# Nanobody substitutions against an FMN dependent NADH:quinone oxidoreductase

The nanobody covered a mostly helical surface of the FMN dependent NADH:quinone oxidoreductase from Fusobacteriia, where acidic side chains and arginines lay beside hydrophobic residues from neighbouring strands. All structures were computer models, and effects on binding were predicted from them rather than measured.

Target sequence: MKLLCIISNPKPLEKSYGRRMTEVFLDEYRRNNPSHQVDVIDLYASNYPVLNYTEIESAREGSKGRMVEEAEKFKSYDKYLVMAPMWNLSVPSILKSYIDHIIVSGVTFRYTKYGIPKGLLSNKKAFYIGTRGGAYPFPASVFAFDLKYIKFVLKFIGVRNFKSFLLENIDKNPEKTEDSFSKKLEKLRLHARNF

Starting nanobody: EVQLVESGGGLVQAGGSLRLFCAASGFKFRLARLSWLRQAPGKRREWVALITTTDFTRYADSVKDRFTISRDNAKNTVSLQMNSLKPEDTAIYFCARSLSYLYELSEEDVDYWGQGTQVTVSS

Predicted starting complex, target first:
Amino acid sequence: MKLLCIISNPKPLEKSYGRRMTEVFLDEYRRNNPSHQVDVIDLYASNYPVLNYTEIESAREGSKGRMVEEAEKFKSYDKYLVMAPMWNLSVPSILKSYIDHIIVSGVTFRYTKYGIPKGLLSNKKAFYIGTRGGAYPFPASVFAFDLKYIKFVLKFIGVRNFKSFLLENIDKNPEKTEDSFSKKLEKLRLHARNF
Amino acid sequence: EVQLVESGGGLVQAGGSLRLFCAASGFKFRLARLSWLRQAPGKRREWVALITTTDFTRYADSVKDRFTISRDNAKNTVSLQMNSLKPEDTAIYFCARSLSYLYELSEEDVDYWGQGTQVTVSS
């Protein structure tokens, strides 16, 4: 079993609840699955590139390039962990740049003869760790495009087993968030054990 | 300013034991990953052990089952218990703060180093 973790937060560990939660999840996962391979892509630390025209044309023509390589690499994993803060109602742009590289016709999805897209990934699981400065209870949840977007693009390529954990009100109630964090982490550990 | 100060090095006979300590200051200790690395004469620094913020541990294959890393968040210390020591364990041992989630142990993932403490294992 191979797990790929995608990290999309530029903050250091001590200033990022998202990174702290990710470490808790991964460490609990590894305790429960010591033989599983865990790889991490830290998008900011690696300065992950924005997609350019040459790479798009290479993928369209079926040539090996960065998109095909990244999509084949992504497809090779069994499980995915994605961590992102909510920025401007959505995910950070660098995570979108990663998504742009891995949604590739003929690798992660295809078109039927009627032009209907079909995902090519099967038997995959995903978990999303999200952080938000405020909160988005119904009906405001209609405007939250962080979790919703990631869930949809993973479903588009065939990753249908998707669960999430959101930490909200980080900026609105910072002391209360910190005080309750260890209790919330125990719930996250249960998710990691079952992942 | 980040400080990492190692102690506990010395001379020990092969098969013996030694415990290293590292006192840390200048950062939020419980929110940091801590590591021990070592440098034998004429060699590059190599990873020995890592402890994460959740006390998850990793070891180089050469020291697995002989060395134990641990941390004490109340005292801001990380320690390395070294048992069944061999002459090839002779090195300068460094306490370090690690930046990376990468599970490939490498000196490139360290942002701060201690001054090091000498461990010499005689045959």
């Amino acid at each position: 079993m191979k797990l790929l973790c995608i990290i999309s937060n530029p903050k250091p560990l001590e200033k990022s609840y998202g990174r702290r939660m990710t470490e808790v999840f991964l460490d609990e996962y590894r305790r429960n699955n010591p033989s599983h391979q865990v790889d991490v892509i830290d998008l900011y630390a690696s300065n992950y590139p924005v997609l350019n025209y040459t790479e798009i044309e290479s993928a369209r023509e079926g040539s090996k390039g960065r998109m095909v390589e990244e999509a084949e690499k992504f497809k090779s994993y069994d499980k995915y962990l994605v961590m992102a803060p909510m920025w401007n109602l959505s995910v950070p742009s660098i995570l979108k740049s990663y998504i742009d590289h891995i949604i590739v016709s003929g690798v992660t999805f295809r078109y039927t003869k009627y032009g209907i897209p079909k995902g090519l990934l099967s038997n995959k699981k995903a978990f999303y760790i999200g952080t938000r400065g405020g909160a988005y209870p119904f009906p405001a949840s209609v405007f939250a495009f962080d979790l919703k977007y990631i869930k949809f693009v993973l479903k588009f390529i065939g990753v249908r087993n998707f669960k999430s954990f959101l930490l909200e009100n980080i900026d609105k109630n910072p002391e209360k968030t910190e005080d309750s964090f260890s209790k919330k982490l125990e719930k996250l550990r249960l998710h990691a054990r079952n992942f | 300013e980040v400080q990492l100060v190692e102690s506990g090095g010395g001379l020990v006979q092969a098969g013996g034991s030694l415990r290293l300590f590292c006192a840390a200051s200048g950062f939020k200790f419980r929110l940091a990953r801590l590591s021990w690395l070592r440098q034998a004469p004429g060699k590059r620094r190599e990873w020995v052990a890592l402890i994460t913020t959740t006390d998850f541990t990793r070891y180089a294959d050469s020291v697995k089952d002989r060395f134990t890393i641990s941390r004490d968040n109340a005292k801001n210390t990380v320690s390395l218990q070294m048992n069944s020591l061999k002459p090839e364990d002779t090195a300068i041992y460094f306490c370090a703060r690690s930046l990376s989630y990468l599970y490939e142990l490498s000196e490139e993932d360290v942002d701060y180093w201690g001054q090091g403490t000498q461990v010499t294992v005689s045959s």

Numbering ran sequentially along each chain, without an antibody scheme. In the starting binder, Arg33 of CDR1 formed a salt bridge with target Glu23. In CDR2, Thr52, Thr53 and Thr54 made hydrogen bonds along target Glu23, Asp27 and Arg31, with binder Phe56 packed alongside. CDR3 placed Tyr101 against target Ile7, Glu23 and Val40, and Tyr103 against target Arg30. Each trial altered the best nanobody so far, the baseline, and was compared with it.

Trial 1. Arg58Asn in CDR2 and Leu102Ala in CDR3 were together expected to enhance affinity, and both entered the baseline. Binder Arg58 had sat near target Arg30, and binder Leu102 had only grazed target Val40. Neither replacement made a lasting contact, although binder Tyr101 gained packing against target Thr22. Relief of repulsion between the arginines was a plausible cause, but the two substitutions were not tested separately.

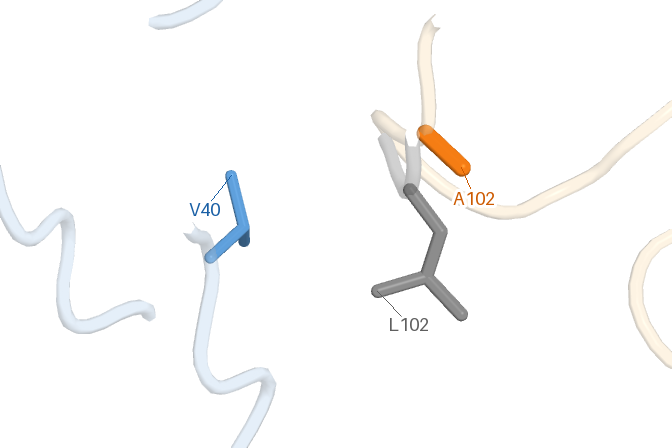
Leu102Ala is shown near target Val40, with the old side chain gray, the new one orange and the target blue. The close-ups each come from a single predicted structure, whose polar contacts are dashed; a bond that most other predictions lack is treated as absent in the text.

Trial 2. With Arg30Ser in CDR1 and Asp55Ala in CDR2, predicted affinity was about the same, and the baseline stayed. Serine removed a positive charge near target Arg20 without forming a steady contact, while alanine brushed target Arg31 as lightly as aspartate had. Both positions seemed peripheral, though opposing effects could have cancelled.

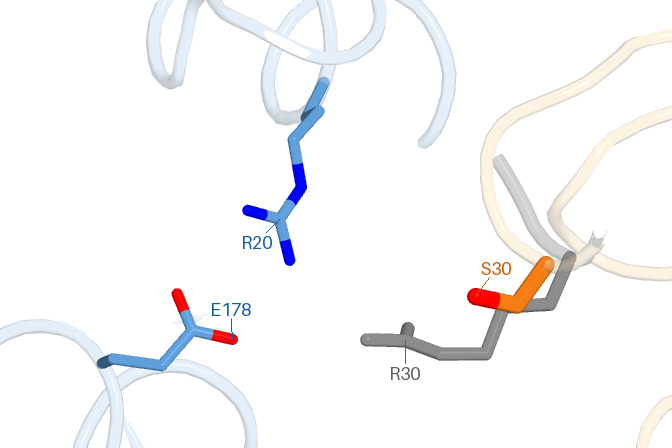
Binder Arg30Ser is shown with target Arg20 and Glu178.

Trial 3. Thr52Asn in CDR2, with Tyr101Arg and Tyr103Leu in CDR3, was expected to reduce affinity greatly, and the set was dropped. Binder Thr52 and Tyr103 had both hydrogen-bonded to target Asp27, and binder Tyr101 had lain among target Ile7, Arg19, Thr22, Glu23 and Val40. The variant could not be placed reliably, so its contacts were unknown. Lost hydrogen bonds or a charge in a partly hydrophobic site might have contributed.

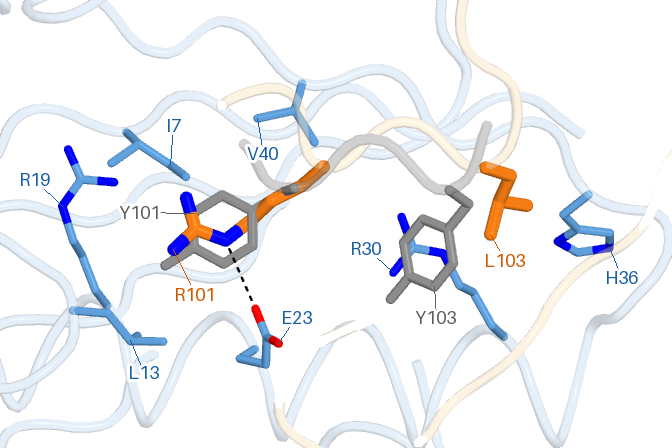
Tyr101Arg and Tyr103Leu appear with target Ile7, Arg19, Glu23, Arg30 and Val40.

Trial 4. Combining Arg30Gln in CDR1 with Asp55Leu and Phe56Arg in CDR2 sharply reduced expected affinity, and none was kept. No dependable binding orientation emerged. Binder Phe56 had rested against target Asp27, Arg30 and Arg31, whereas the other two positions made little contact. Putting a positive charge beside two target arginines was therefore a reasonable suspect, though unproven.

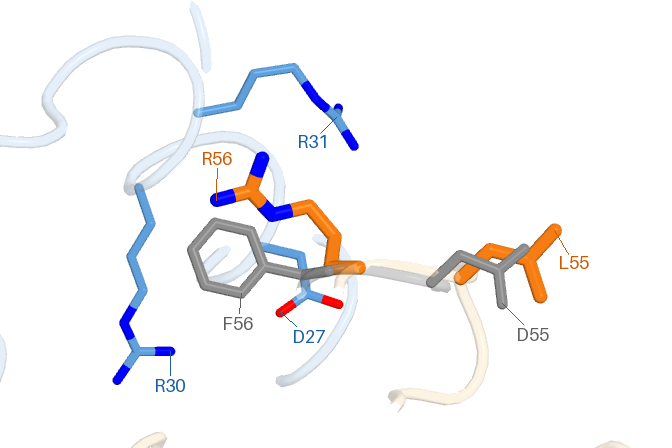
Phe56Arg and Asp55Leu are drawn beside target Asp27, Arg30 and Arg31.

Trial 5. The CDR2 pair Thr52Ile and Phe56Trp was expected to reduce affinity severely and was set aside. Both original residues had packed against target Asp27, and the variant's placement was uncertain. Isoleucine lacked the hydroxyl for threonine's hydrogen bond, and the larger indole may have crowded the same part of the helix.

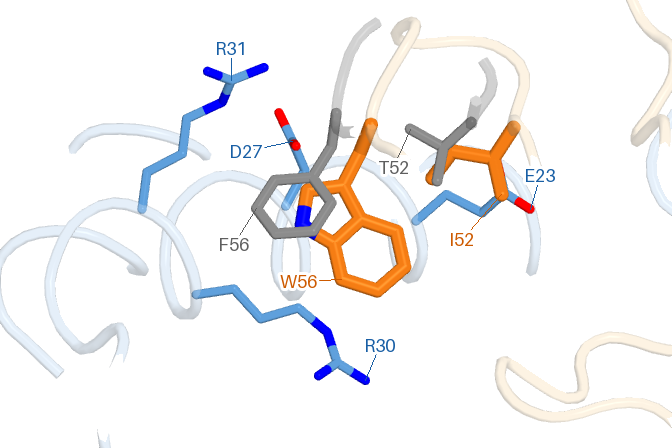
Phe56Trp and Thr52Ile are shown with target Glu23, Asp27, Arg30 and Arg31.

Trial 6. Arg30Asp alone, in the binder's CDR1, left expected affinity essentially unchanged and was not adopted. Reversing the charge could in principle have attracted target Arg20, but the aspartate found no stable partner. Together with trial 2, this suggested that the like charges at this edge cost little.

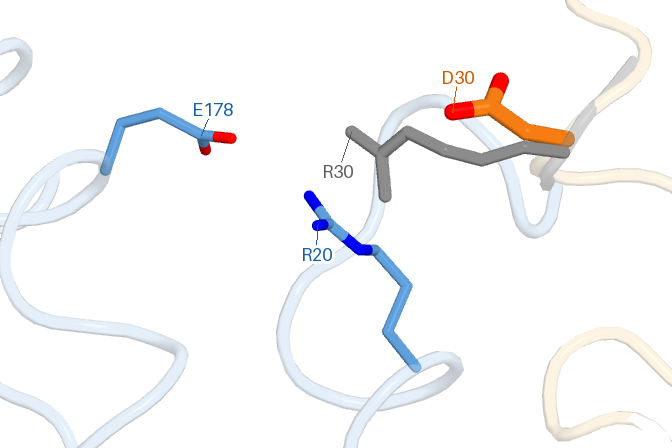
Binder Arg30Asp appears with target Arg20 and Glu178.

Trial 7. Thr54Asp in CDR2 was expected to reduce affinity, so threonine stayed. Aspartate preserved the packing against target Val24 and Asp27 and the backbone hydrogen bond to target Arg31, and it added salt bridges to target Arg31 and Arg189. However, it gave up threonine's side-chain hydrogen bonds and set a carboxylate beside target Asp27. Turning a bonding partner into a like charge apparently cost more than the salt bridges returned.

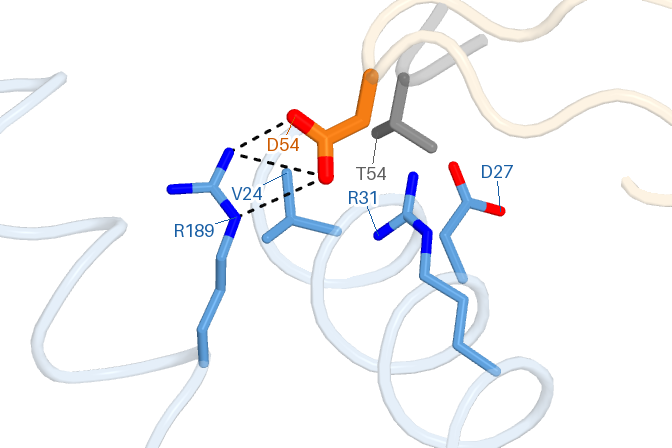
Thr54Asp is drawn among target Val24, Asp27, Arg31 and Arg189.

Trial 8. For Lys28Tyr in CDR1 with Tyr103Trp in CDR3, the prediction was a large reduction in affinity, and the baseline held. The complex could not be modelled with confidence. Binder Lys28 had merely skimmed target Glu14, while binder Tyr103 had bonded to target Asp27 and leaned on target Arg30. Losing the phenol seemed the likelier cause, although the pairing left that open.

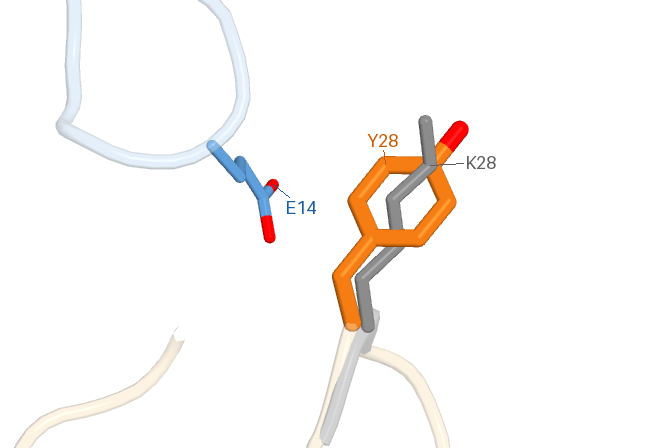
Lys28Tyr is shown near target Glu14, with the variant overlaid on the baseline pose.

Trial 9. Thr52Asp and Phe56Leu in CDR2, plus Tyr103Met in CDR3, were expected to reduce affinity substantially and were discarded. All three original side chains had contacted target Asp27, and no trustworthy arrangement was found for their replacements. Removing two hydroxyls and two aromatic rings while adding a negative charge probably suited that region poorly.

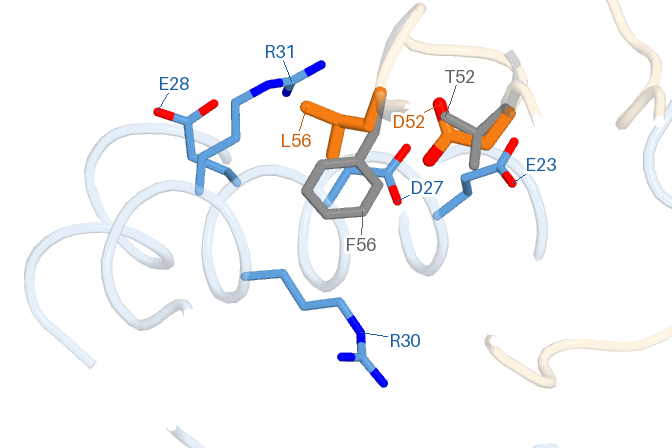
Phe56Leu and Thr52Asp, superimposed on the baseline pose, appear with target Glu23, Asp27, Arg30 and Arg31.

Trial 10. Tyr101Leu in CDR3 was expected to enhance affinity greatly and joined the baseline. Leucine still packed against target Ile7, Arg19 and Thr22, but lacked tyrosine's contacts with target Glu23 and Val40 and its hydrogen bond to the target Arg19 backbone. Binder Leu31 also lost contact with target Arg20. Meanwhile, binder Tyr103 gained packing against target Leu26 and Val38 and a hydrogen bond to the backbone of target Asp27. The smaller hydrophobic residue may have let the loop settle more closely, to its neighbour's benefit.

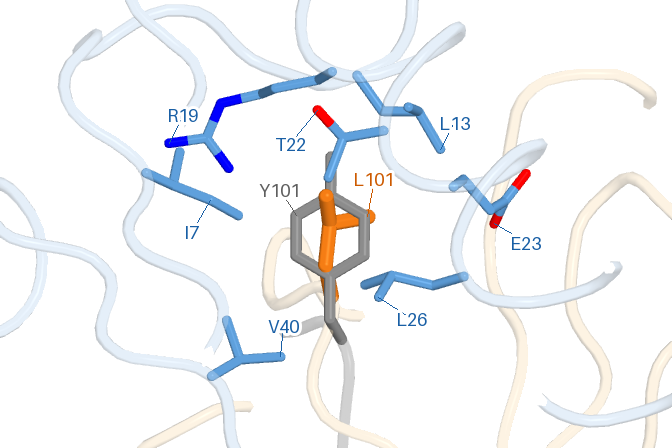
Tyr101Leu is shown among target Ile7, Arg19, Thr22, Glu23, Leu26 and Val40.

Trial 11. Thr54Met and Phe56Glu, both in CDR2, brought a steep reduction in expected affinity and were not retained. Methionine made only glancing contacts where threonine had hydrogen-bonded to target Asp27 and Arg31. Glutamate formed a salt bridge with target Arg31 but lost the ring's packing against target Arg30, which now bonded to binder Asn58 and the backbone of binder Thr57. These new polar contacts seemed a poor exchange for the original fit.

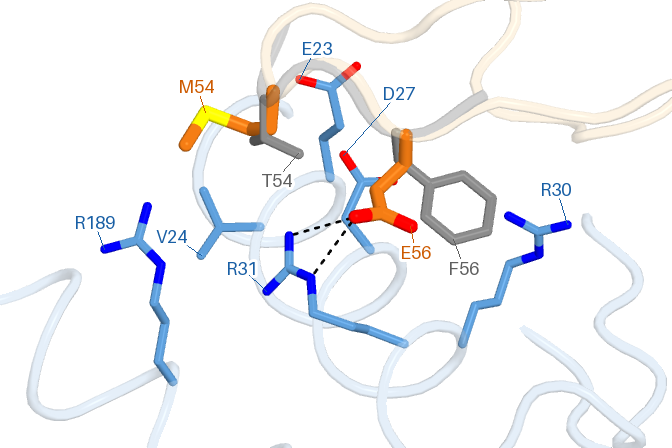
Thr54Met and Phe56Glu appear with target Val24, Asp27, Arg30 and Arg31.

Trial 12. Arg33Pro in CDR1, together with Thr53Val and Thr54Ile in CDR2, was expected to reduce affinity heavily, leaving the baseline in place. Binder Arg33 and Thr53 had both engaged target Glu23, and binder Thr54 had linked target Asp27 and Arg31. The new binding geometry was unresolved, but none of the replacement side chains could supply those polar bonds, which plausibly explained the loss.

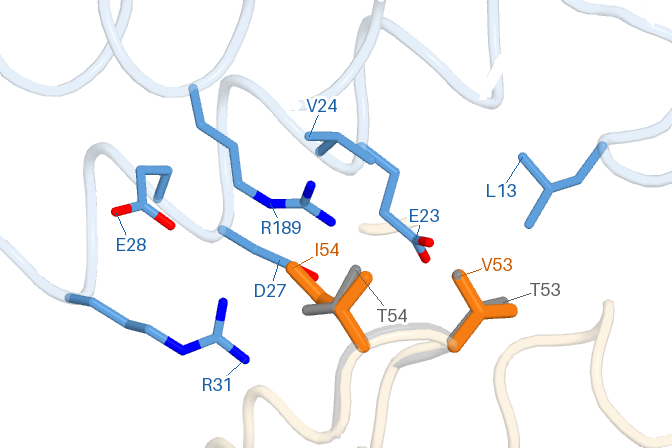
Thr54Ile and Thr53Val are laid onto the baseline pose beside target Glu23, Val24, Asp27 and Arg31.

Trial 13. Asn58His in CDR2 made no appreciable difference to predicted affinity, and asparagine remained. Histidine hydrogen-bonded to target Arg30, which asparagine had scarcely reached. A bond at the rim may have offered little advantage over bonding to water.

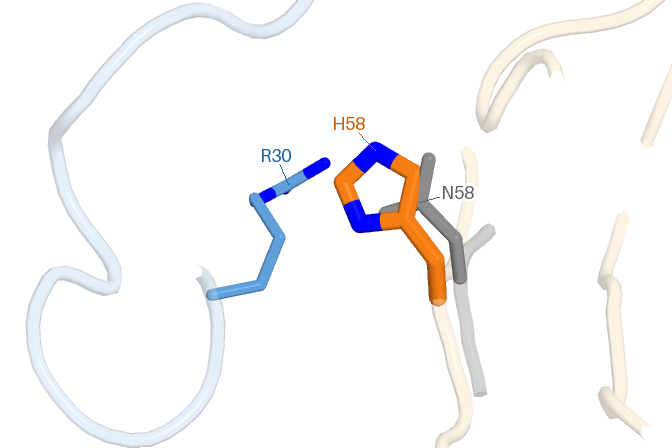
Asn58His is drawn next to target Arg30.

Trial 14. Leu31Ser, Thr53Leu and Ala102Asn, one in each CDR, were expected to reduce affinity by a wide margin and went no further. Serine kept the contact with target Glu14, and asparagine, like alanine, hardly met target Val40. Binder Leu53 packed against target Arg20 and Glu23 but lost both hydrogen bonds to the latter, perhaps the main cost. Binder Tyr103 also parted from target Val38. A new salt bridge from binder Arg97 to target Glu14 and packing of binder Leu101 against target Glu23 evidently did not compensate.

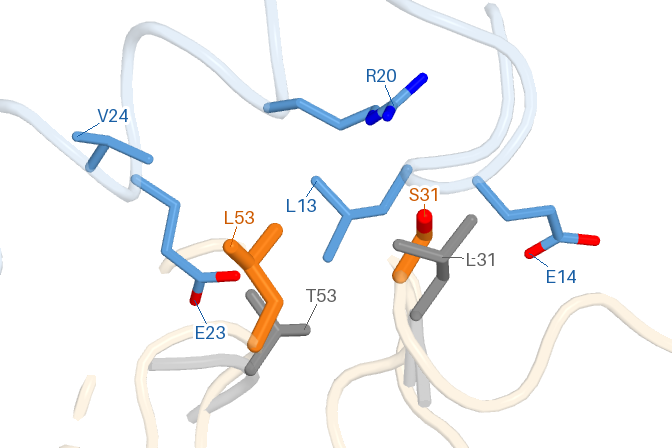
Thr53Leu and Leu31Ser are shown with target Glu14, Arg20 and Glu23.

Trial 15. Leu34Met in CDR1, with Leu99Asp and Glu104Arg in CDR3, was expected to enhance affinity, and all three were carried forward. Binder positions 34 and 104 had no persistent target contact before or after. Binder Asp99 kept leucine's packing against target Pro12 but lost a backbone hydrogen bond to target Arg19. The contacts did not explain the gain, and no single substitution could be credited.

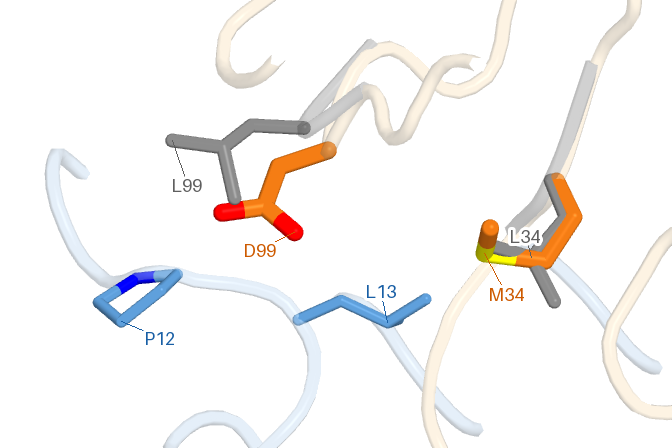
Leu99Asp and Leu34Met appear with target Pro12 and Leu13.

Trial 16. After Thr52His, Thr53Asn and Phe56Trp in CDR2, expected affinity was greatly reduced, and the baseline stood. The threonines had bonded to target Asp27 and Glu23, with phenylalanine packed nearby, whereas the variant had no convincing position on the target. Since histidine and asparagine could also donate hydrogen bonds, size and geometry may have mattered as well as polarity.

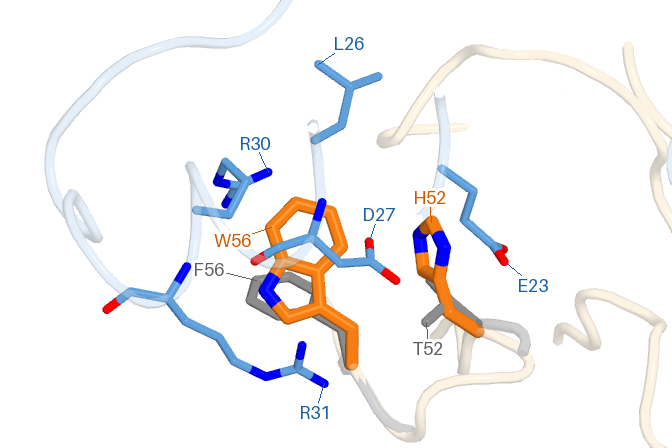
Phe56Trp and Thr52His are overlaid on the baseline pose with target Glu23, Asp27, Arg30 and Arg31.

Trial 17. Leu31Phe in CDR1 and Phe56Tyr in CDR2 were expected to leave affinity much as it was, and neither was taken up. Binder Phe31 touched target Arg20 as well as Glu14. Binder Tyr56 preserved the packing against target Asp27, Arg30 and Arg31 and added a hydrogen bond to target Arg30. Keeping the six-membered ring probably preserved the fit, while the extra contacts brought no clear net benefit.

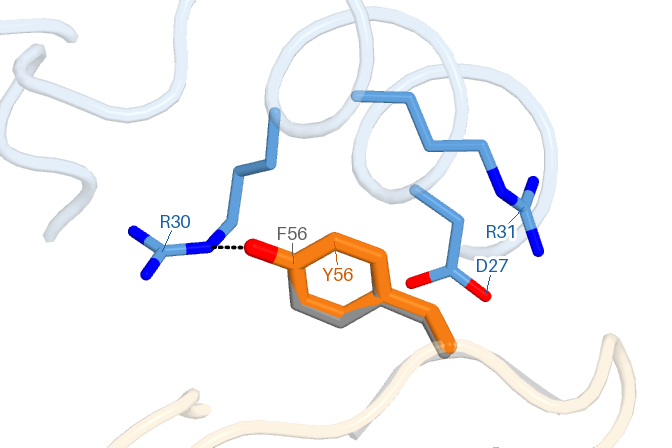
Phe56Tyr is shown against target Asp27, Arg30 and Arg31.

The best design was that of trial 15, carrying Leu34Met, Arg58Asn, Leu99Asp, Tyr101Leu, Leu102Ala and Glu104Arg. Its interface was modelled confidently, and its predicted affinity was far above that of the start.

Final nanobody: EVQLVESGGGLVQAGGSLRLFCAASGFKFRLARMSWLRQAPGKRREWVALITTTDFTNYADSVKDRFTISRDNAKNTVSLQMNSLKPEDTAIYFCARSDSLAYRLSEEDVDYWGQGTQVTVSS

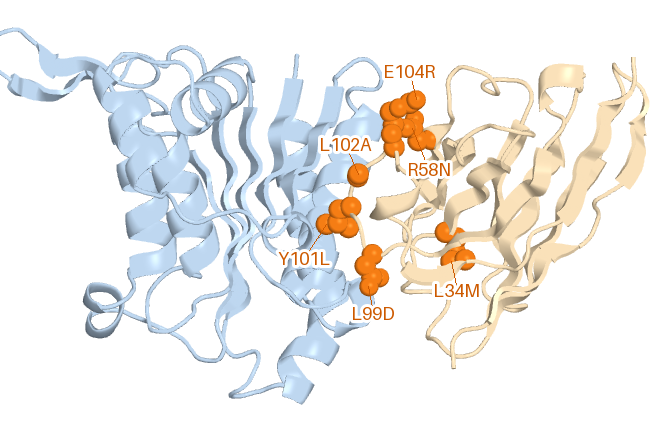
The final complex is shown with the target pale blue, the binder pale orange and side chains that differ from the start as orange spheres.

The predictions favored a binder that met target Glu23, Asp27 and Arg31 with arginine at position 33 and small hydroxyl-bearing threonines at 52, 53 and 54. Around that core, they favored phenylalanine at binder position 56, with tyrosine apparently tolerated, a compact leucine at 101 against target Ile7, Arg19 and Thr22, and tyrosine at 103 to combine packing with hydrogen bonds. An uncharged residue at binder position 58 and a small one at 102 helped as a pair. The models argued against acidic or bulky replacements for the threonines and against combinations that put a charge or tryptophan at 56 or replaced binder Tyr103. New salt bridges did not rescue predicted affinity when the threonines' hydrogen bonds were lost.